# Shaping a minibinder against a Rotaria ABM domain

Target, an ABM domain-containing protein from Rotaria (possibly one domain of it): MTESDIHYIVDIYIKLESVEKVRAMLLKIVQDSRNQDGCMEYELFENLNDQSNFMFIETWGNEAAFENHSQSDHIQQASLDINSYLAKATDIKRYKYLKIPSKQLNTRNKSRFCTLF

Starting design, an 85-residue minibinder: SQAERNLAELESILAKFRGRIFDHLKKLAGGLISDEEIEALIDGFEEAAIERQRAEPDAHPFVIYQTKPSELQLEANAIIDARKQ

Backbone model:
């Protein structure tokens, strides 16, 4: 993971009666997307406090790789199919990884257990 | 400028996928939404996407595009559900 990589958080909200069906559809998207050029990470999560909410974490090596992914037939069709079951609008955010400076890591190595909150 | 390129790219994306969105909504509606109503829904969605890109000129066009079809679909679903009663 580098600072030049681009991270996408995609939150999807599905009607509760459709969650089982859509979960399978989302897992297929993960399988198909991991094989695309420039895909560094493509993971699916369920929100433990909101059963309607699924989240993708995607890491792409550059913007062109993300654009090619976004334009691919399997993503375009899958997005439309999943959108039929939405309870709430999809949210997509872009993030840059913030690396801990190497000098700070060297001085704080033995305090790693204290970084949880 | 990058803002002008982003807006042009968004317009290209919208034009490229309009037909696919139309076909999807027509199939989903099963006759409950007319072709003219579908076109009007898509027109409104495209106008809103362009307006958002202008308000957020540095936003990635594909992020703008991908979030907006979900909003269009929610509007269409509400109409379909109301008409099935």
């Amino acid at each position: 993971m580098t600072e030049s990589d681009i991270h996408y958080i995609v939150d999807i909200y599905i009607k509760l009666e459709s969650v089982e069906k859509v979960r399978a559809m989302l897992l297929k998207i993960v399988q198909d997307s991991r094989n695309q050029d420039g895909c560094m990470e493509y993971e699916l999560f369920e929100n433990l406090n909101d059963q309607s909410n699924f989240m993708f974490i995607e890491t792409w090596g550059n913007e062109a790789a993300f654009e090619n992914h976004s334009q691919s037939d399997h993503i375009q069709q899958a997005s439309l199919d999943i959108n039929s079951y939405l309870a709430k609008a999809t949210d997509i955010k872009r993030y840059k990884y913030l690396k801990i400076p190497s000098k700070q890591l060297n001085t704080r190595n033995k305090s790693r257990f204290c970084t949880l909150f | 400028s990058q803002a002008e390129r982003n807006l042009a790219e968004l317009e290209s994306i919208l034009a490229k996928f309009r037909g696919r969105i139309f076909d999807h909504l027509k199939k989903l509606a099963g006759g409950l939404i007319s072709d003219e109503e579908i076109e009007a829904l898509i027109d409104g969605f495209e106008e809103a996407a362009i307006e958002r890109q202008r308000a957020e000129p540095d936003a990635h066009p594909f992020v703008i595009y991908q979030t907006k079809p979900s909003e269009l679909q929610l509007e269409a679903n509400a109409i379909i559900d109301a008409r099935k009663q």

The site spans the target's helical surface from Glu63 to Tyr85, the loop from Leu86 to Thr90, Lys15 in another loop, and the strand residues Tyr8, Ile92 and Arg94. The binder faces it with helix 1, helix 3 and the loop leading into helix 3.

Nothing here is measured in a lab: every structure and every outcome is a computed prediction. Each design is made from, and compared with, the best one so far, called the incumbent. Substitutions always refer to the binder.

## Helices 1 and 3 along the target's surface

Q: How does L28V, a smaller branched side chain in helix 1, compare with the start?

A: It ranks higher and becomes the incumbent. Leucine and valine both only graze target Ser84, so the contacts at this position do not explain the gain.

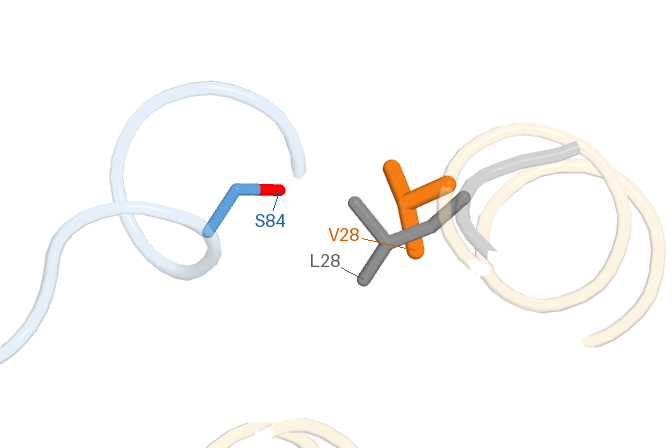
L28V beside target Ser84, with the old side chain in gray, the new one in orange and the target in blue. Throughout, dashed lines are the polar contacts of just the one model drawn; the description keeps to bonds found in a majority of the models.

Q: What happens with F17L + S70K + Q73L, spread over helices 1 and 3?

A: The design ranks far lower, with no reliable placement on the target. In the incumbent, binder Phe17 rests on target Gln71 and Gln76, binder Ser70 hydrogen-bonds to the backbone of target Thr90, and binder Gln73 lies against target Asn83 and Ser84. Three contact points change at once, so none can be singled out.

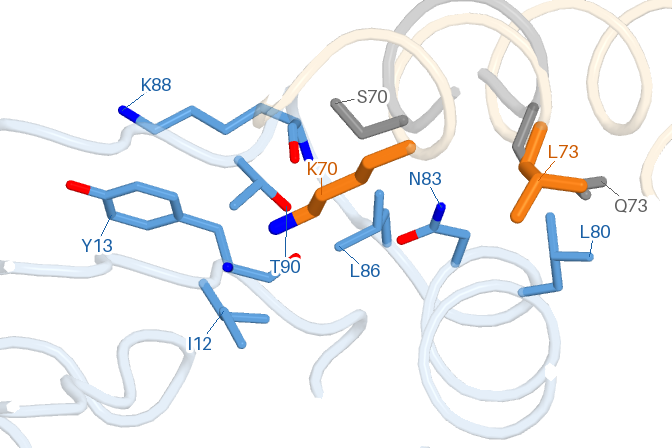
S70K and Q73L, laid onto the earlier design's pose, near target Asn83, Leu86, Lys88 and Thr90.

Q: What does E71K, a charge reversal in helix 3, do?

A: It drops far down the ranking, and its position on the target becomes uncertain. Binder Glu71 only brushes target Ala89, which cannot account for so large a loss. Its negative charge may matter at longer range or within the binder itself.

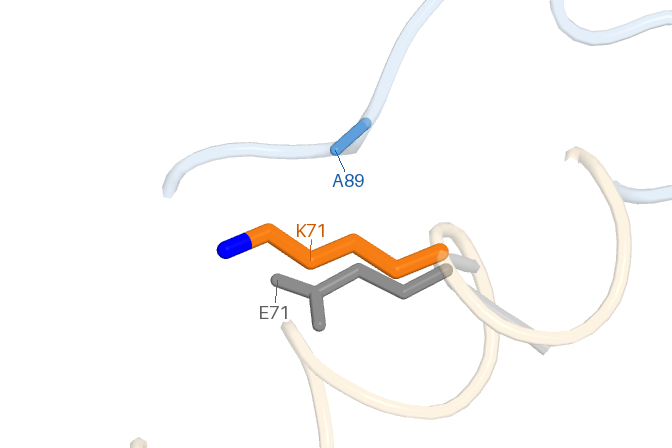
E71K near target Ala89.

Q: How does F62L, trading a helix 3 ring for an aliphatic side chain, fare?

A: It ranks about level, so the incumbent stays. Like phenylalanine, leucine covers target Glu67, Ser70 and Gln71. It also reaches target Phe66, while binder Val63 picks up target Tyr8. Either hydrophobic shape appears to serve, and the extra contacts bring no evident benefit.

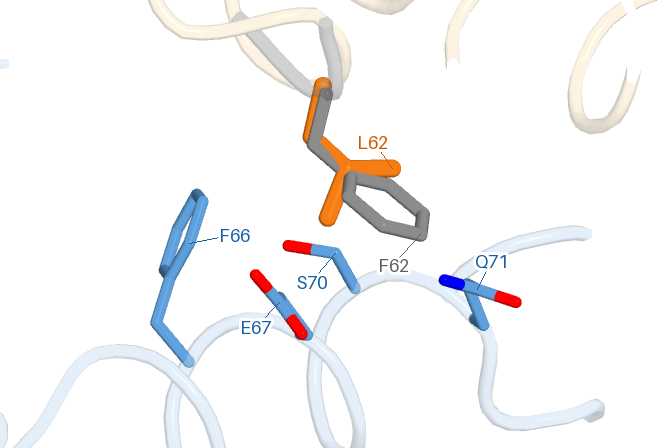
F62L against target Phe66, Glu67, Ser70 and Gln71.

Q: What follows from S70D, which puts an acid in helix 3?

A: The ranking falls steeply, and no trustworthy complex emerges. The hydroxyl of binder Ser70 hydrogen-bonds to the backbone of target Thr90. Aspartate is larger and charged, and probably cannot sit so close to the loop without crowding it or giving up surrounding water.

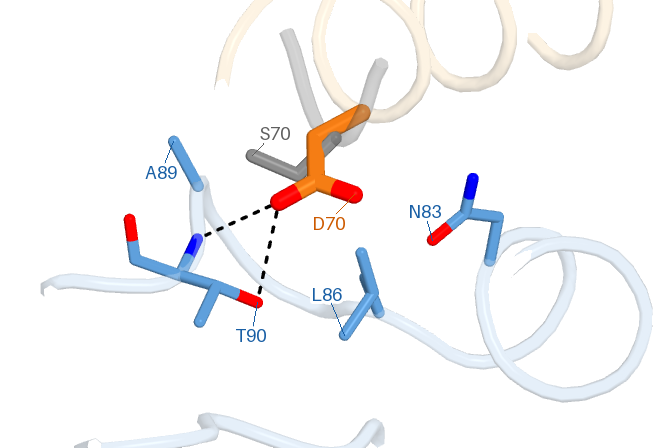
S70D among target Asn83, Leu86, Ala89 and Thr90.

Q: And H24E, an acid in helix 1?

A: This too ranks far lower, without a dependable pose. In the incumbent, binder His24 lies on target Leu80 and hydrogen-bonds to its backbone and to target Ser84. Glutamate has no ring and normally cannot donate a hydrogen bond, and nearby target Asp81 may repel it.

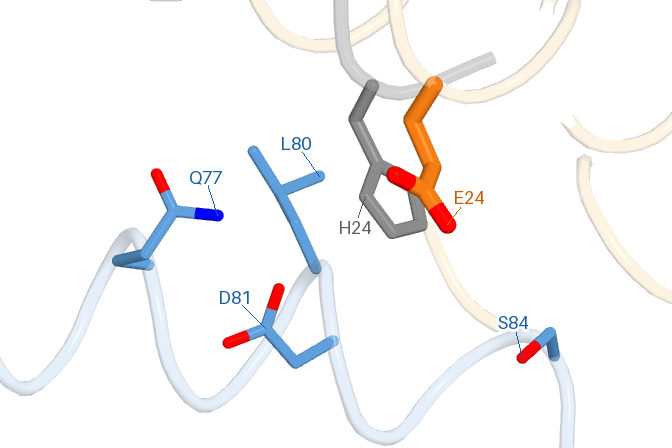
H24E near target Gln77, Leu80, Asp81 and Ser84.

Q: Where does S70F, a large uncharged side chain in helix 3, rank?

A: Far below the incumbent. The ring meets target Leu86, Lys88 and Ala89, but the bond to the Thr90 backbone is gone. Binder His24 and Gln73 both lose target Ser84, and binder Thr67 loses target Ile92. The added bulk seems to lever the binder away from its other contacts.

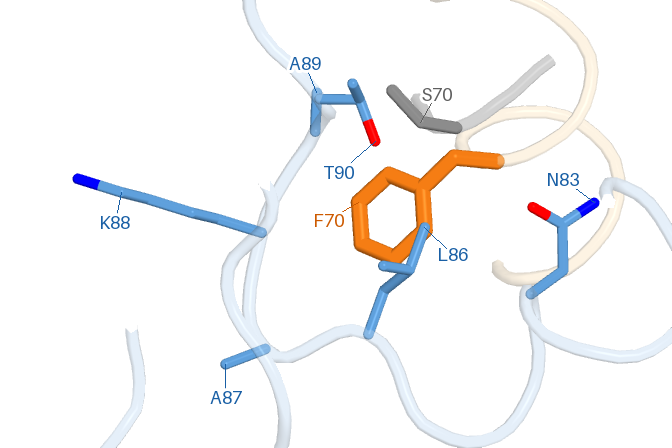
S70F beside target Asn83 and the loop from Leu86 to Thr90.

## The center of helix 3

Q: What comes of E9K + Q66F + Q73G, one substitution in helix 1 and two in helix 3?

A: The design ranks higher, and all three carry forward. Binder Glu9 sat close to the like-charged target Glu67, whereas Lys9 forms a salt bridge with it. Binder Gln66 hydrogen-bonded to target Ser70 and touched target Ile92; the new phenylalanine nestles against target Ser70, Ile75 and Ser79. Binder Gly73 keeps only a faint touch on target Asn83.

Elsewhere, binder Tyr65 settles on target Gln76, and the backbone of binder Pro69 bonds to target Asn83. Binder His24, His60 and Thr67 lose their contacts with target Ser84, Glu67 and Ile92, respectively. Charge pairing and a buried ring are both plausible benefits, but the gain belongs to the set.

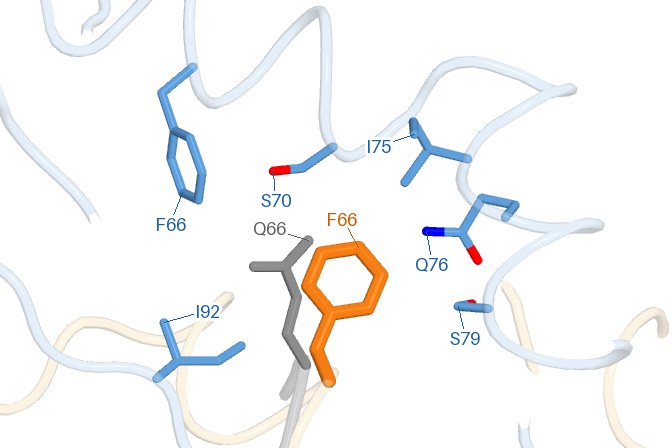
Q66F among target Phe66, Ser70, Ile75, Gln76, Ser79 and Ile92.

Q: How does Y65T, a shorter hydroxyl-bearing side chain in helix 3, compare?

A: It ranks much lower and cannot be placed with confidence. Binder Tyr65 both leans on target Gln76 and hydrogen-bonds to it. Threonine is probably too short to do either, and its branched shape is less suited to a helix.

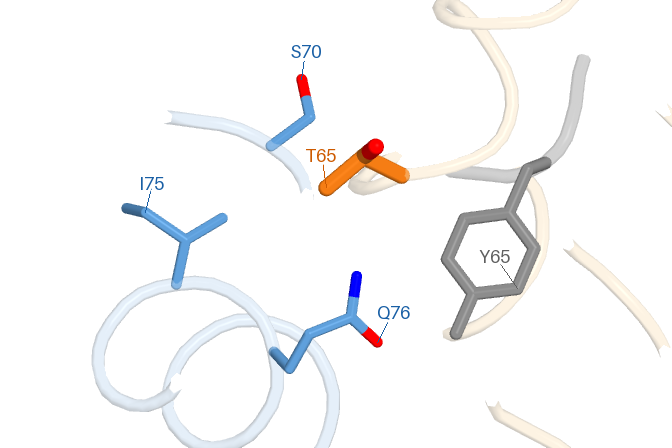
Y65T, laid onto the earlier design's pose, near target Ser70, Ile75 and Gln76.

Q: What is the effect of S70A, which removes a hydroxyl from helix 3?

A: The ranking is essentially unchanged, and serine stays. Alanine gives up the packing and backbone hydrogen bond with target Thr90 and rests on target Ala89. Set beside the aspartate and phenylalanine results, this suggests that small size matters more here than the hydrogen bond.

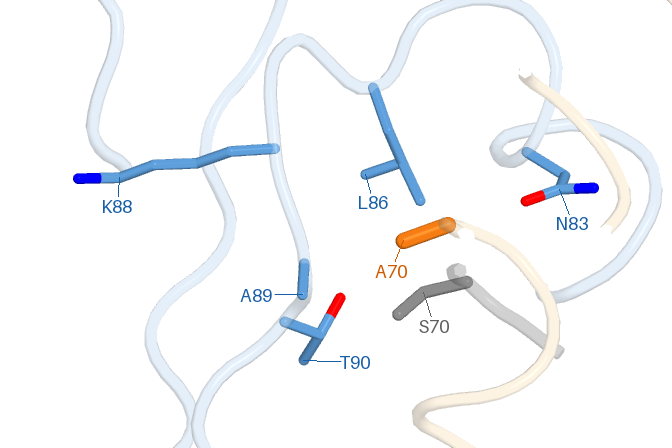
S70A near target Asn83, Leu86, Lys88, Ala89 and Thr90.

Q: How does F66L, a smaller hydrophobic side chain in helix 3, do?

A: It ranks lower. Leucine touches target Ile92 instead of the Ser70, Ile75 and Ser79 patch that the ring covers. Binder His60 regains target Glu67, without making up the difference. Hydrophobicity alone seems insufficient, and the ring's reach and shape probably matter.

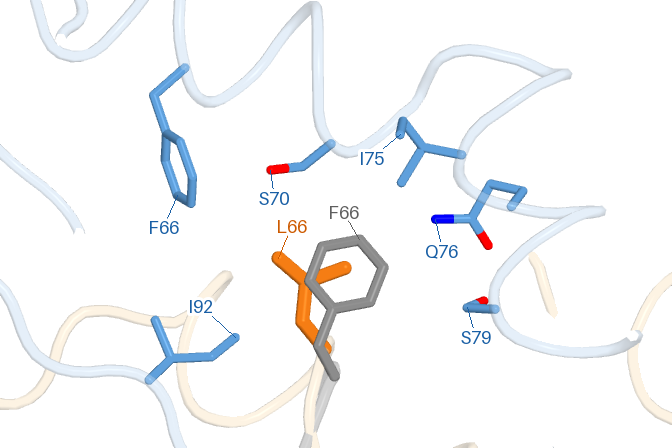
F66L among target Phe66, Ser70, Ile75, Ser79 and Ile92.

Q: What about Y65F, which keeps a helix 3 ring and removes its hydroxyl?

A: The design ranks below the incumbent. Phenylalanine cannot hydrogen-bond to target Gln76 and hardly meets it, although binder His24 recovers its bond to target Ser84. The loss is milder than with threonine, suggesting that tyrosine's ring and hydroxyl both contribute.

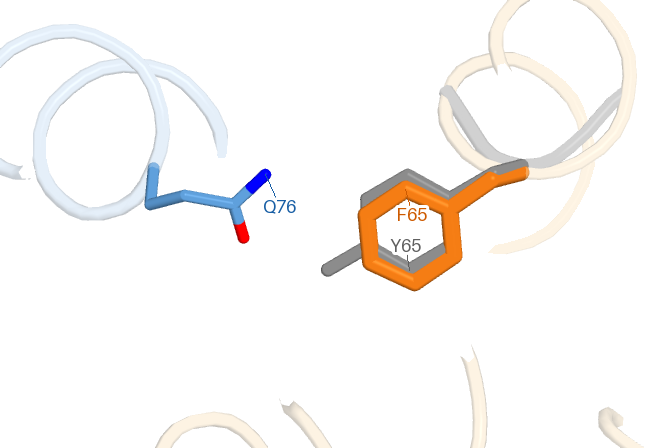
Y65F beside target Gln76.

Q: What does P69L, replacing a proline within helix 3, bring?

A: It ranks far higher and takes over as the incumbent. The backbone hydrogen bond to target Asn83 remains, and leucine adds hydrophobic contact with target Leu80. Proline also lacks the amide hydrogen that a regular helix needs, so the gain may combine better packing with a steadier helix.

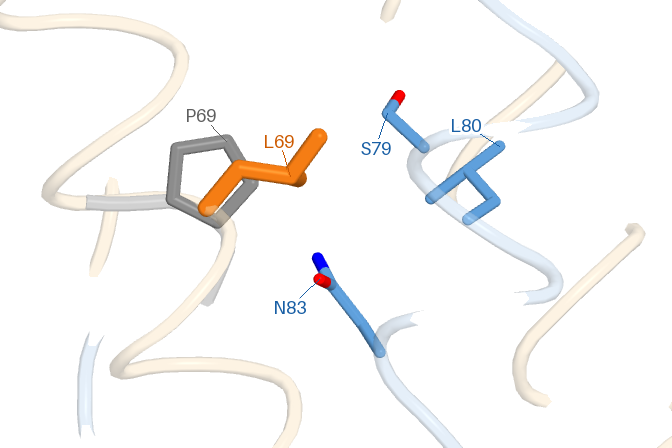
P69L near target Ser79, Leu80 and Asn83.

## The loop and the adjoining turns of helix 3

Q: How does H60V, in the loop before helix 3, rank?

A: About even with the incumbent, so it is not kept. Valine retains histidine's contacts with target Phe66 and Arg94 and adds target Glu63. Binder Lys9 also packs against target Glu67, and binder Val63 against target Phe66. The histidine ring appears dispensable here.

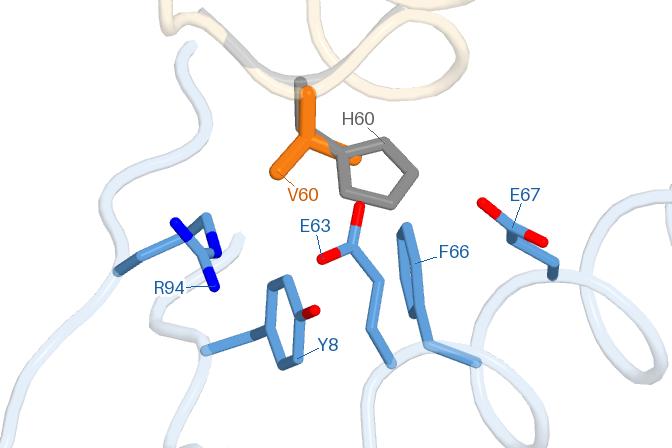
H60V among target Tyr8, Glu63, Phe66, Glu67 and Arg94.

Q: What does V63I, one carbon more near the start of helix 3, change?

A: Little in the ranking, and valine stays. Isoleucine keeps target Ile92 and Arg94 and extends to target Tyr8, while binder His60 gains target Glu63. The strand surface seems to accept either branched side chain.

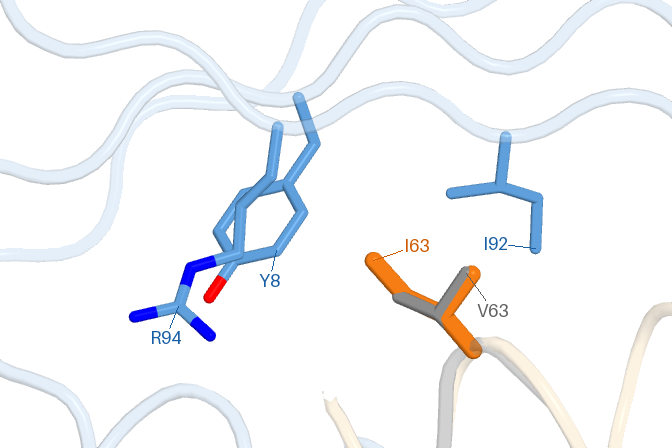
V63I against target Tyr8, Ile92 and Arg94.

Q: How does H60R + F62L + G73Q, across the loop and helix 3, turn out?

A: It ranks lower. Binder Arg60 trades target Phe66 for Glu63 and puts its positive charge beside target Arg94. Binder Leu62 adds target Phe66 as before, and binder Gln73 again lies on target Asn83 and Ser84. However, binder Phe66 loses target Ile75, and binder Leu69 and Asn77 lose their hydrogen bonds with target Asn83.

F62L alone was neutral in an earlier design, which casts suspicion on repulsion at position 60 or crowding at 73. Neither is isolated.

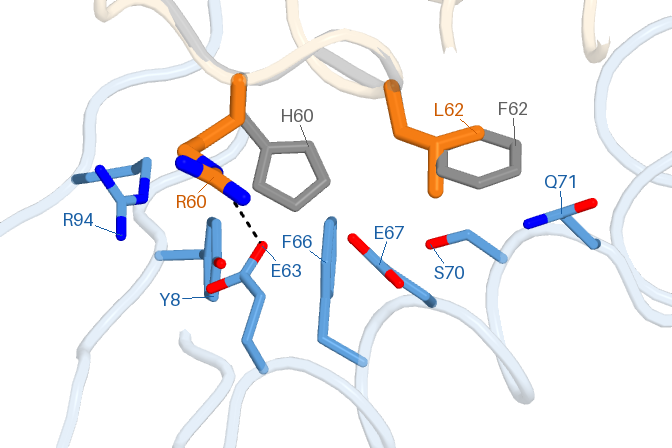
H60R and F62L near target Glu63, Phe66, Glu67, Ser70, Gln71 and Arg94.

Q: What results from L7M + Q53L + F62L, one substitution in each helix?

A: The design roughly ties with the incumbent and is set aside. Binder positions 7 and 53 have no lasting contact with the target, before or after. Binder Leu62 gains target Phe66, keeps Glu67 and Ser70, and lets go of Gln71, while binder His60 adds target Glu63. This again fits a tolerant position 62.

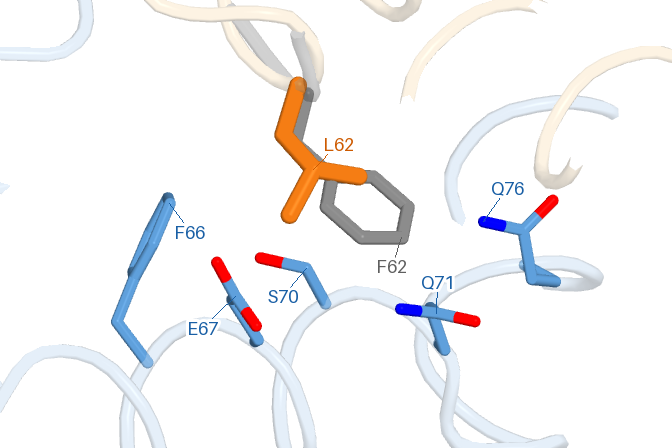
F62L near target Phe66, Glu67, Ser70, Gln71 and Gln76.

Q: How does F66R, a long cationic side chain in helix 3, compare?

A: It ranks lower. Arginine hydrogen-bonds to target Ser70 and touches Ile92, much as the original glutamine did, but leaves target Ile75 and Ser79. Binder Arg20 also loses a hydrogen bond to target Gln77, and binder Asn77 loses one to the backbone of target Ser84. As with leucine, vacating the ring's patch is the likely cost.

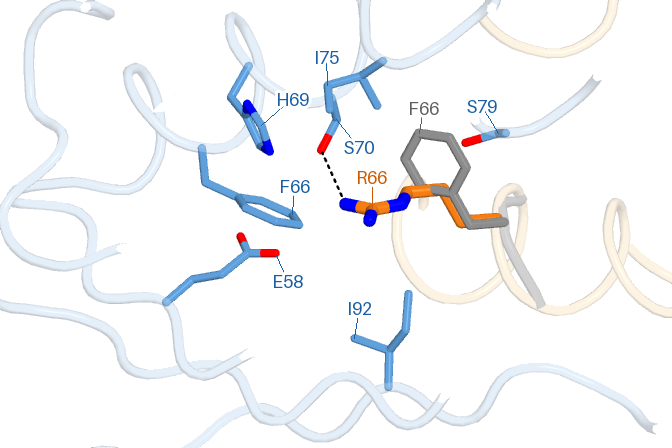
F66R among target Glu58, Phe66, His69, Ser70, Ile75, Ser79 and Ile92.

Q: What happens with E39D + H60Q + L69G, in helix 2, the loop and helix 3?

A: The design ranks far lower, and its pose is unreliable. In the incumbent, binder Glu39 has no stable target contact, His60 rests on target Phe66 and Arg94, and Leu69 covers target Leu80. Glycine removes that leucine side chain and tends to loosen helices, making it the likeliest cause, though the three are not separated.

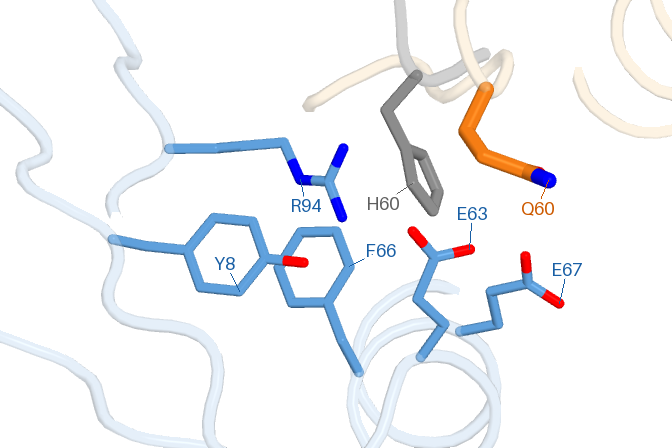
H60Q, laid onto the earlier design's pose, near target Tyr8, Glu63, Phe66, Glu67 and Arg94.

## What the target wants from a binder

The best design carries E9K + L28V + Q66F + P69L + Q73G. It ranks far higher than the start, and its interface is predicted with confidence.

Its sequence: SQAERNLAKLESILAKFRGRIFDHLKKVAGGLISDEEIEALIDGFEEAAIERQRAEPDAHPFVIYFTKLSELGLEANAIIDARKQ

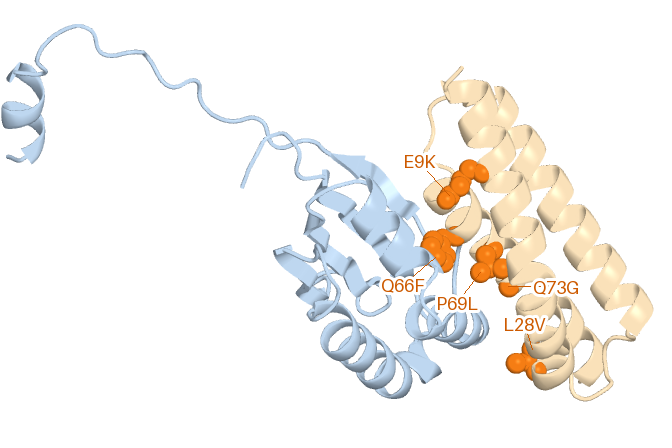
The final complex, with the target in pale blue, the binder in pale orange and the side chains that differ from the start as orange spheres.

The predictions favor a helix 3 with leucine at 69 over target Leu80, phenylalanine at 66 against target Ser70, Ile75 and Ser79, and tyrosine at 65 bonded to target Gln76. Binder position 70, beside the target's loop, does best with a small side chain, serine or alanine.

On helix 1, the predictions favor keeping His24 against target Leu80. Binder Lys9 pairs with target Glu67, though it and Gly73 arrive only as part of a set. Binder Val28 and Glu71 are preferred for reasons the contacts leave open.

Several other binder residues support the modelled interface without being tested alone. Arg20 and Asp81 form salt bridges with target Asp73 and Lys15, Lys16 and Phe17 meet target Gln71, Leu74 lies on the target's loop, and Asn77 bonds to the backbone of target Asn83 and Ser84.

Binder positions 60, 62 and 63 accept modest hydrophobic substitutions, but their added contacts do not lift the ranking. The predictions argue against bulk or an acid at 70, an acid at 24, lysine at 71, proline at 69, and giving up the tyrosine at 65 or the phenylalanine at 66.